Q: The target is a DUF1311 domain-containing protein from an unclassified Novosphingobium, possibly just one domain of it.

Target sequence: MASALCLAASPAMAQSVTDAQANQMLADMNSSAFDFCTDSDKSKDRAPIEQYNACQTALAELAQTRRNNPGASAGQKEVYAFYEAAVEMGNTYAMLRVDEAPTARVCGNIEKQWVMANRANPNVVGPELRGAQDSTREAVRPLVKLCREKFAAPAGAIAI

Starting minibinder: DERAEAYIVIKRLAAEKIREAKEKGNFNVKEAFKIFEEVKEELKEVEKNSEGLDEKSKKIVKIALKIMKFFGSFVFLNFALEFKL

Predicted starting complex, target first:
């Protein structure tokens, strides 16, 4: 009677993560590359290209972490997506430092962050991470508006 | 709600510095980065000296510092795009 129902949960829907679990995952994934990419106190005295390169290293480290956990739950995948969104915020900042203007490629990365924010899944995370997902999406929204005033929206753009 | 208030605090602290820079013809991307760091340092000083603040204000200052630290691209692009850099 250990029923097939206990074992029939789909792999993609197997479990959520709590805020404690998400915080532990983020702490375990913390690295100097992530810090130099995302933490403006640590990046301010480095050349913009060094911050950009730290962001690429953090993305590569995330890719390795995902490969090391091929059975990741839906909630764990969402923590990975949130980490990636944080790195992309640092990447946009680094691009802006390099370009020294809010260029088309800076705004292209804002559009990427808009897609990521709209694909975030609140149903598999705890209230703190869900709040962070919502806060991120609302912070990106006005930037998408401003970018679309300067540059044409990409094909298939998600509505504001 | 408290995150929205924190963004308002950041923008308010930046607004006078941005206005001054524009009056001098000095508002460019390098000056915007300087203003970003100045606002962050002002918030750190307020947090250090926060004993006289009510609990809501202490929380808003802490949230504003986390925003400046980890969401800097959003703050900076708000300076650049909204203030017509």
């Amino acid at each position: 009677m250990a029923s097939a129902l206990c074992l029939a949960a789909s792999p993609a829907m197997a479990q959520s993560v709590t805020d404690a679990q998400a915080n532990q995952m983020l702490a375990d994934m913390n690295s100097s590359a992530f810090d130099f990419c995302t933490d403006s106190d640590k990046s301010k005295d480095r050349a913009p290209i060094e911050q950009y390169n730290a962001c690429q290293t953090a993305l590569a480290e995330l890719a390795q972490t995902r490969r090391n956990n091929p059975g990741a739950s839906a909630g764990q995948k969402e923590v990975y997506a949130f980490y990636e969104a944080a790195v992309e915020m640092g990447n946009t900042y680094a691009m802006l430092r390099v370009d020294e203007a809010p260029t088309a490629r800076v705004c292209g990365n804002i559009e990427k962050q808009w897609v990521m924010a709209n694909r975030a899944n609140p149903n598999v995370v705890g209230p703190e991470l869900r709040g962070a997902q919502d806060s991120t999406r609302e912070a990106v929204r006005p930037l998408v508006k401003l970018c679309r005033e300067k540059f044409a929206a990409p094909a298939g753009a998600i509505a504001i | 709600d408290e995150r929205a208030e924190a963004y308002i605090v950041i923008k308010r602290l930046a607004a006078e510095k941005i206005r001054e820079a524009k009056e001098k013809g000095n508002f460019n991307v390098k000056e915007a980065f300087k203003i970003f760091e100045e606002v962050k340092e002002e918030l750190k000083e307020v947090e250090k000296n926060s004993e006289g603040l009510d609990e809501k204000s202490k929380k808003i200052v802490k949230i504003a510092l986390k925003i400046m630290k980890f969401f800097g691209s959003f703050v900076f692009l708000n300076f650049a795009l909204e203030f017509k850099l």

A: Every structure and every verdict on binding here comes from computation, and none from measurement.

Q: What happens with F70E, in the binder's third helix?

A: It is computed to be unfavorable. Phe70 rests against the target's Asp39, and with glutamate there the binder cannot be placed reliably. A negative charge beside an aspartate could be repulsive, though that is only an inference. The starting design remains the current lead.

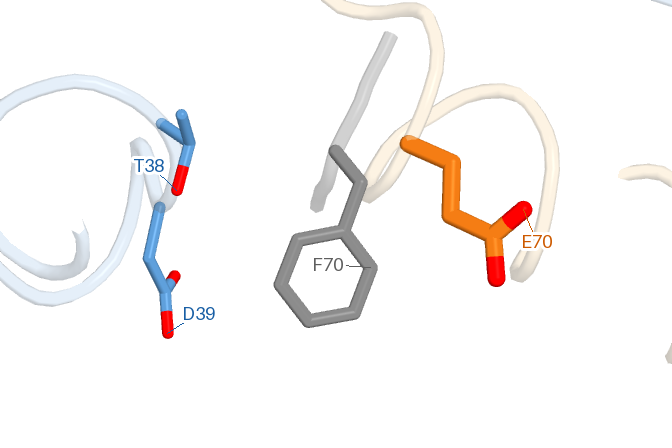
F70E near the target's Thr38 and Asp39, with the old side chain in gray, the new one in orange and target residues in blue. These views use one predicted model apiece and draw its polar contacts as dashes; some don't hold up in repeat predictions, and the text doesn't count them.

Q: How does F33M, in the second helix, compare?

A: Predicted binding is much stronger, and this variant becomes the current lead. Phe33 lies against the target's Tyr93, Leu96 and Arg97, whereas Met33 meets its Lys44. Elsewhere, the binder's Arg3 gains a salt bridge to the target's Asp134, Val29 reaches Arg97 and Phe71 reaches Ser135, while Phe36 and Lys40 let go of Ser40. A flexible chain replacing a rigid ring may let the whole binder settle better.

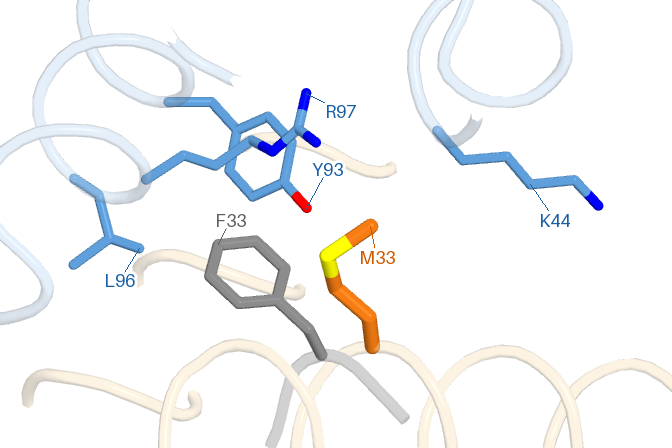
F33M with the target's Lys44, Tyr93, Leu96 and Arg97.

Q: What about R3Y+F71E, in the first and third helices?

A: The pair is inferior by the score and is dropped. Arg3 has its salt bridge to the target's Asp134 and a hydrogen bond to Ser135, but Tyr3 merely leans on Ser135. Phe71 covers the target's Ser135 and Thr136, while Glu71 only grazes Ala139. Either loss could be responsible.

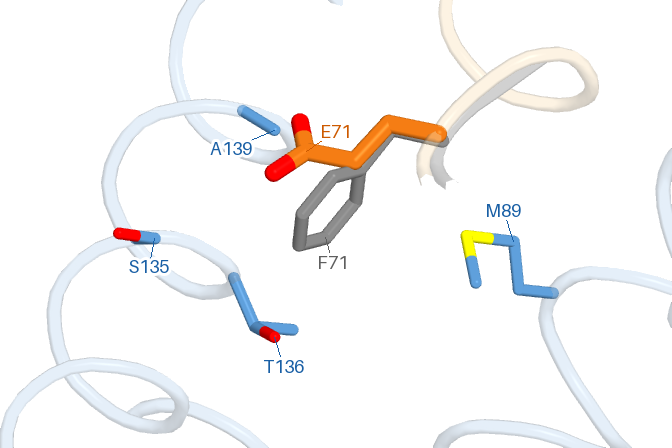
F71E with the target's Met89, Ser135, Thr136 and Ala139.

Q: And K30E+F76L, in the second and third helices?

A: Together they are predicted to improve binding greatly, and both join Met33 in the current lead. Neither lysine nor glutamate at position 30 has a lasting contact with the target. Leu76 sits against the target's Tyr93 just as Phe76 does, and the binder's Leu77 now reaches that ring too. The smaller residue may allow a closer fit, or the charge reversal may help indirectly, so neither mutation can take the credit alone.

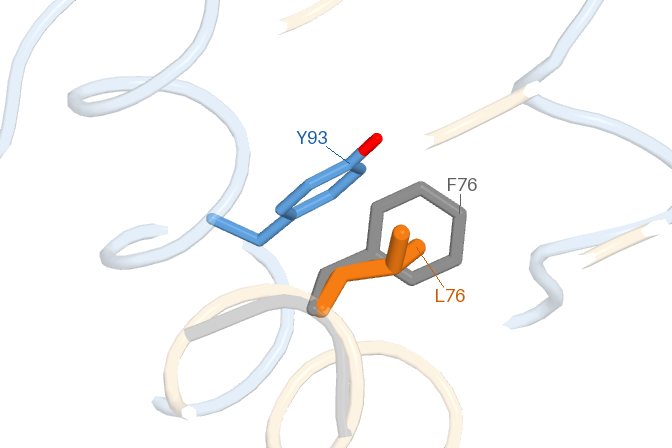
F76L beside the target's Tyr93.

Q: What does M33V do in the second helix?

A: It is predicted to impair binding, so methionine stays. In the current lead, Met33 spans the target's Lys44 and Arg97, while the shorter valine just brushes Tyr93. Since methionine also outperforms phenylalanine, the position seems to suit length combined with flexibility, which lets a side chain lie along the hydrocarbon stems of lysine and arginine.

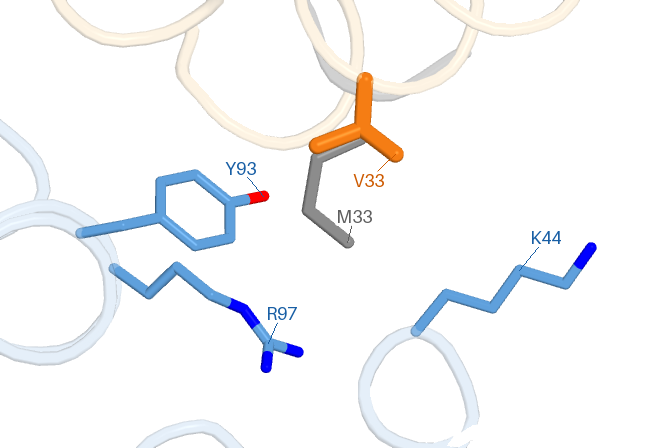
M33V with the target's Lys44, Tyr93 and Arg97.

Q: How does R3I fare in the first helix?

A: Predicted binding is far weaker, and the mutation is discarded. Arg3 pairs with the target's Asp134, hydrogen-bonds to Ser135 and lies along Glu138. Isoleucine offers only nonpolar contact with Gly131 and Ser135, and the binder's Phe71 leaves Ser135 and Thr136 for Met89. A short, greasy side chain appears ill suited to this polar, acidic patch.

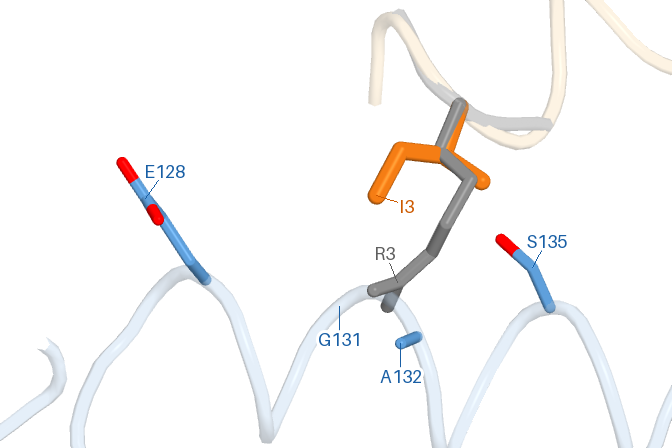
R3I with the target's Glu128, Gly131, Ala132 and Ser135, the old binder superimposed on the new pose.

Q: What is the result of V29Q, in the second helix?

A: It is computed to be strongly unfavorable, so valine is retained. Val29 nestles among the target's Leu96, Arg97 and Glu100, but glutamine hardly reaches Arg97. The binder also repositions, with its Phe71 leaving the target's Ser135 and its Ser73 leaving Met89. New contacts, including the binder's Tyr7 against Ala139, evidently do not compensate. The site probably needs something compact and nonpolar.

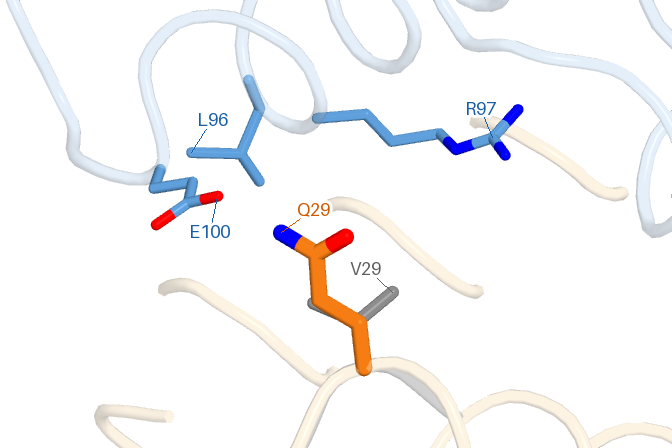
V29Q with the target's Leu96, Arg97 and Glu100, the old binder superimposed on the new pose.

Q: Does N78S, in the third helix, change anything?

A: Predicted binding is essentially unchanged, and the current lead keeps its asparagine. Asn78 only skims the target's Leu143 and Leu146, and serine skims Leu143. With so little contact at stake, either small polar residue seems to serve.

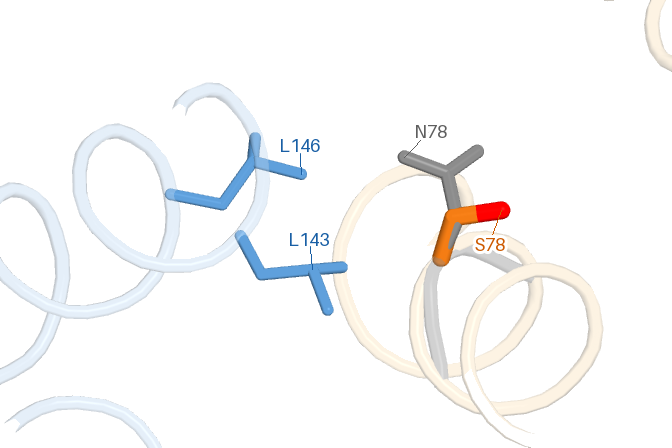
N78S near the target's Leu143 and Leu146.

Q: What about its neighbor in that helix, with L77F?

A: This variant is far inferior by the score and is set aside. Leu77 fits among the target's Thr92, Tyr93, Leu96 and Leu143. Phenylalanine extends to Val106 and Ile110 but gives up Tyr93, while the binder's Ala80 loses the target's Leu96 and its Leu81 loses Cys147. The ring may be too bulky, reaching deeper at the cost of its neighbors' fit.

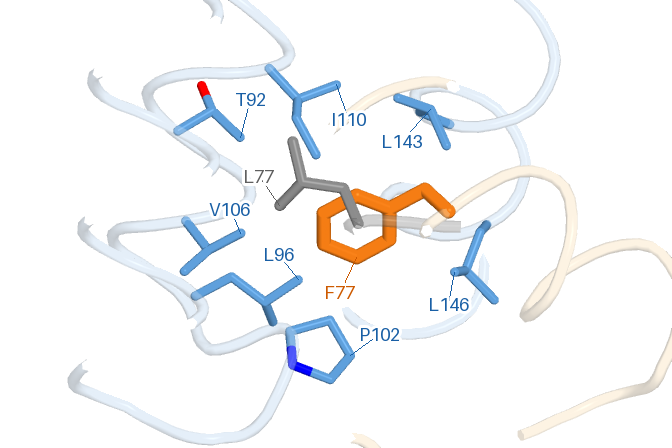
L77F with the target's Thr92, Leu96, Pro102, Val106, Ile110, Leu143 and Leu146.

Q: How does E37V, in the second helix, turn out?

A: It is predicted to impair binding severely, so Glu37 stays. The glutamate sits near the target's like-charged Asp41, but also forms a salt bridge with its Lys44. Valine still touches Lys44 without pairing with its charge. The bridge probably outweighs any repulsion from Asp41, and valine is also a poorer helix former.

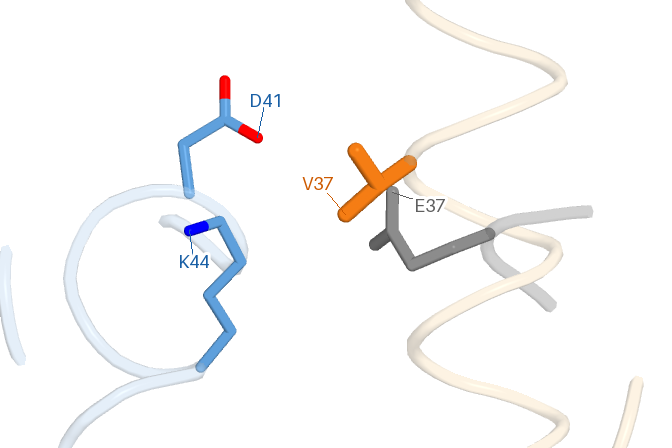
E37V with the target's Asp41 and Lys44.

Q: What comes of L81V+E82L, near the end of the third helix?

A: Predicted binding is much weaker, and neither mutation is kept. Leu81 fills a space between the target's Pro102, Leu143, Leu146 and Cys147, and valine retains only Leu143. Leu82 adds contact with the target's Pro142 and Leu143, where Glu82 scarcely meets Leu146. The binder moves as well, losing its Arg3 salt bridge and Val29's hold on the target's Leu96 and Glu100. Shortening Leu81 is a plausible cause, but this variant does not isolate it.

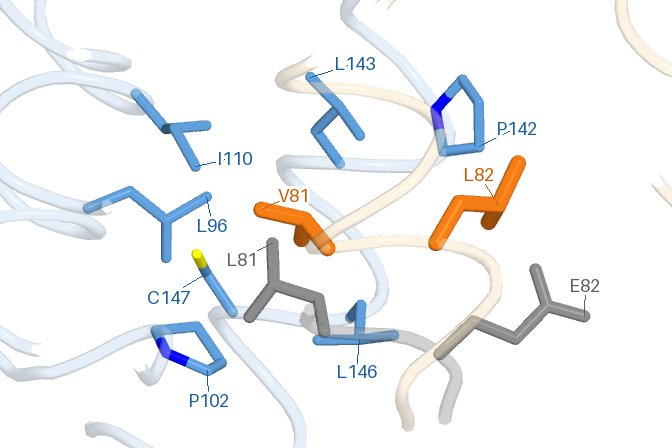
L81V+E82L with the target's Leu96, Pro102, Ile110, Pro142, Leu143, Leu146 and Cys147.

Q: And F71N, earlier in the same helix?

A: The mutation is computed to be unfavorable, and phenylalanine remains. Its ring lies over the target's Ser135 and Thr136, whereas asparagine finds no consistent partner. The binder's Arg3 also loses its bridge to Asp134. Together with the earlier Glu71 variant, this suggests that a broad nonpolar face covers this surface better than a polar group does.

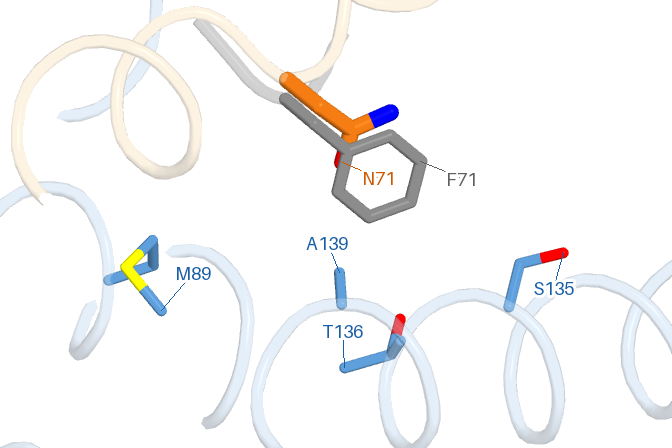
F71N with the target's Met89, Ser135, Thr136 and Ala139.

Q: What does L85I do on the binder's C-terminal tail?

A: It is far inferior by the score, so leucine is kept. Leu85 lightly touches the target's loop of Glu100, Ala101 and Pro102. Isoleucine settles against Leu146 instead, and the binder's Phe74 loses the target's Gln113. These modest changes do not explain so large an effect.

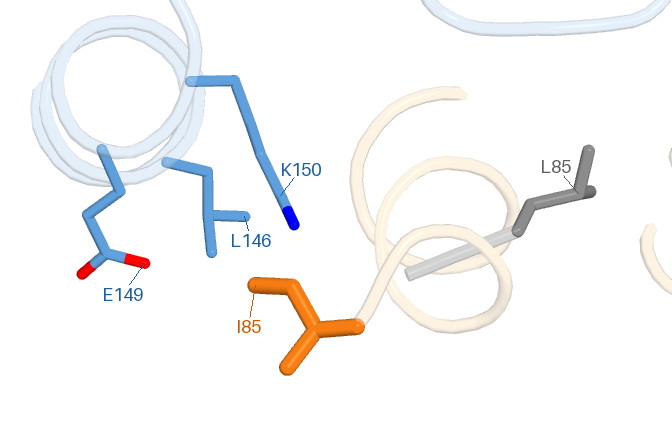
L85I with the target's Leu146, Glu149 and Lys150, the old binder superimposed on the new pose.

Q: How about R3D+L81A, in the first and third helices?

A: The combination is predicted to impair binding greatly and is not adopted. Arg3 faces the target's Asp134, Ser135 and Glu138, and Leu81 occupies the pocket around its Leu143, but the variant has no dependable binding arrangement to compare. Aspartate would bring negative charge to an acidic patch and alanine would leave the pocket underfilled, so either might be to blame.

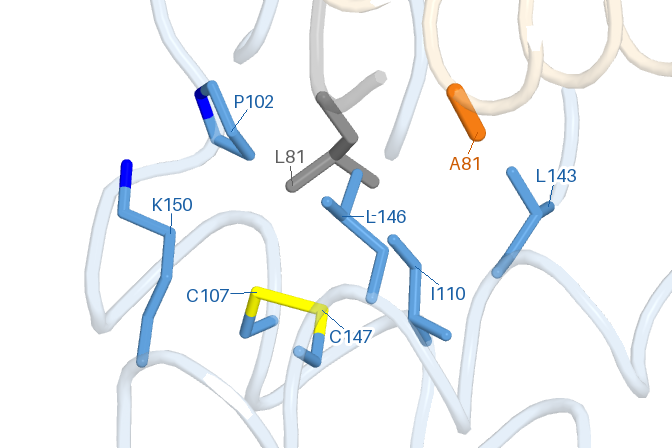
L81A with the target's Pro102, Cys107, Ile110, Leu143, Leu146, Cys147 and Lys150.

Q: What is the effect of R3K, in the first helix?

A: It is computed to be about neutral, and Arg3 stays in the current lead. Lysine preserves the hydrogen bond to the target's Ser135, though not the bridge to Asp134 or the contact with Glu138. That bridge therefore looks dispensable, provided a long, positively charged hydrogen-bond donor remains.

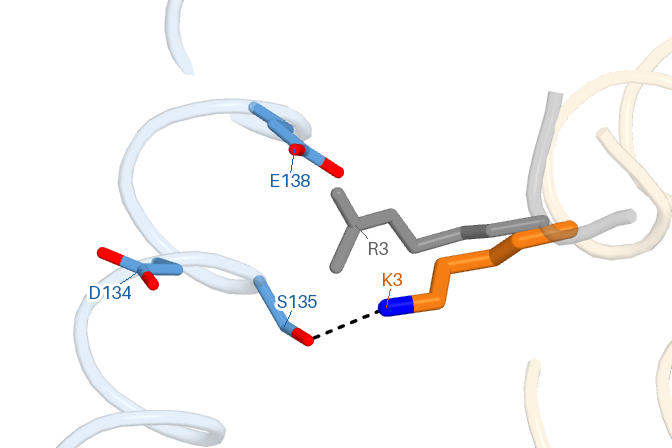
R3K with the target's Asp134, Ser135 and Glu138.

Q: And R3E+E82L, in the first and third helices?

A: Predicted binding is far weaker, so the current lead stands. Glu3 loses arginine's polar bonds and only grazes the target's Gly131 and Ser135, while Leu82 again gains Pro142 and Leu143. The binder sits differently, with Val29 off the target's Glu100 and Phe71 off Ser135 and Thr136. Charge repulsion at position 3 would fit, but E82L appears in both this and another much weaker variant and may contribute.

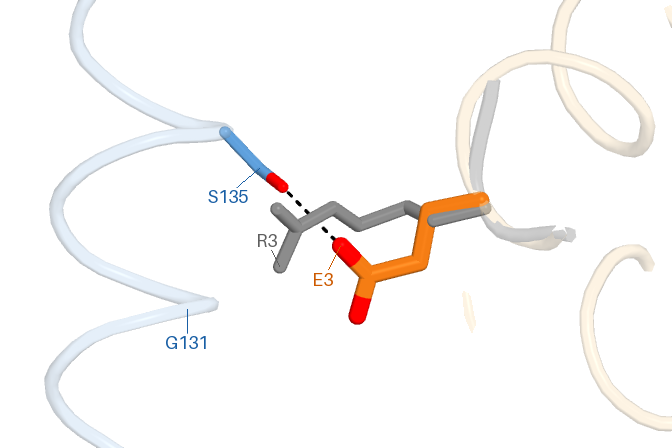
R3E with the target's Gly131 and Ser135, the old binder superimposed on the new pose.

Q: How does L76M, in the third helix, compare?

A: It is computed to be highly unfavorable, and Leu76 is retained. Both side chains rest on the target's Tyr93, and the only contact lost is between the binder's Phe74 and the target's Gln113. Leucine's branched shape may fit more snugly, but the contacts do not account for the size of the drop.

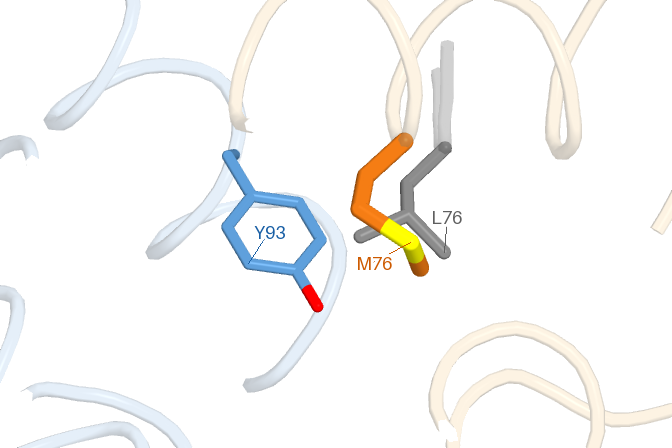
L76M beside the target's Tyr93.

Q: What happens with F74M+A80G, both in the third helix?

A: The pair is predicted to impair binding sharply and is left out. Phe74 is surrounded by the target's Met89, Gln113, Ala139, Val140 and Leu143, and Ala80 touches its Leu96. After the mutations, the model gives no trustworthy placement for the binder. Methionine may fill the ring's pocket poorly, and glycine removes a methyl group and tends to loosen helices, but their effects cannot be separated.

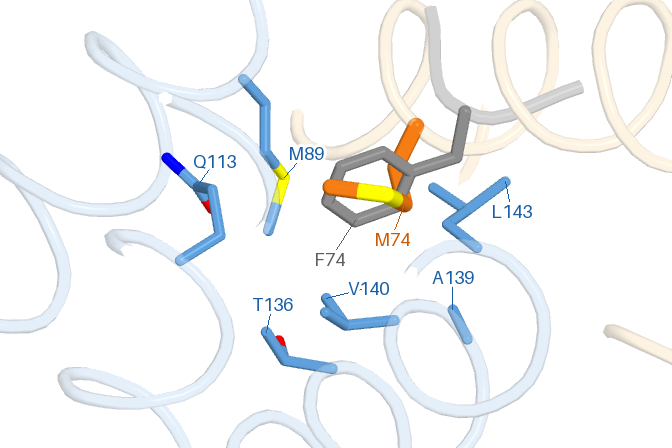
F74M with the target's Met89, Gln113, Thr136, Ala139, Val140 and Leu143.

Q: Which design is best overall?

A: It is the one carrying K30E+F33M+F76L. Its predicted binding is much stronger than that of the starting design, and its interface is modelled with confidence.

Final sequence: DERAEAYIVIKRLAAEKIREAKEKGNFNVEEAMKIFEEVKEELKEVEKNSEGLDEKSKKIVKIALKIMKFFGSFVLLNFALEFKL

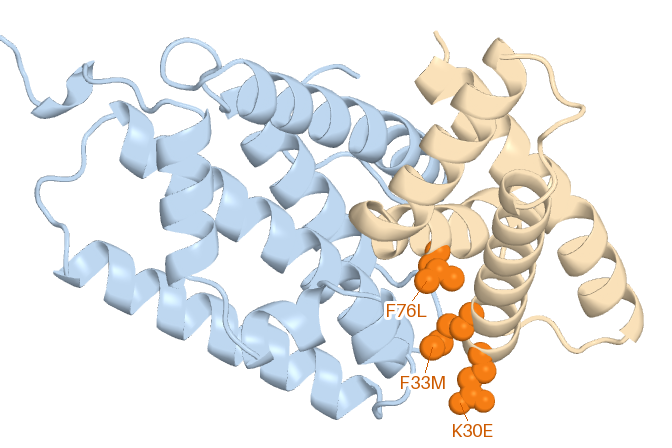
The whole final complex, with the target in pale blue, the binder in pale orange and the side chains that differ from the start as orange spheres.

Q: What does this target want from a binder?

A: The predictions favor a closely fitted, largely nonpolar third helix on the target surface formed by Met89, Tyr93, Leu96 and Leu143. The binder's Phe74, Leu77 and Leu81 form the core, supported by Ser73, Leu76 and Ala80, with Phe71 covering the target's Ser135 and Thr136. Positions 74, 80 and 81 change only in paired mutations, so their individual needs are less certain.

Around that core, the predictions favor compact Val29 by the target's Leu96, flexible Met33 between its Lys44 and Arg97, and acidic Glu37 paired with Lys44. The binder's Lys40 adds a salt bridge to Asp41. Position 3 does best with arginine or lysine reaching the target's Ser135, while position 78 accepts asparagine or serine.

They argue against acidic residues at binder positions 3 and 70, isoleucine at 3, polar replacements at 29 and 71, extra bulk at 77 and removing the charge at 37. Even conservative swaps at Leu76 and Leu85 are computed to be costly, so matching a side chain's chemistry may not be enough without matching its shape.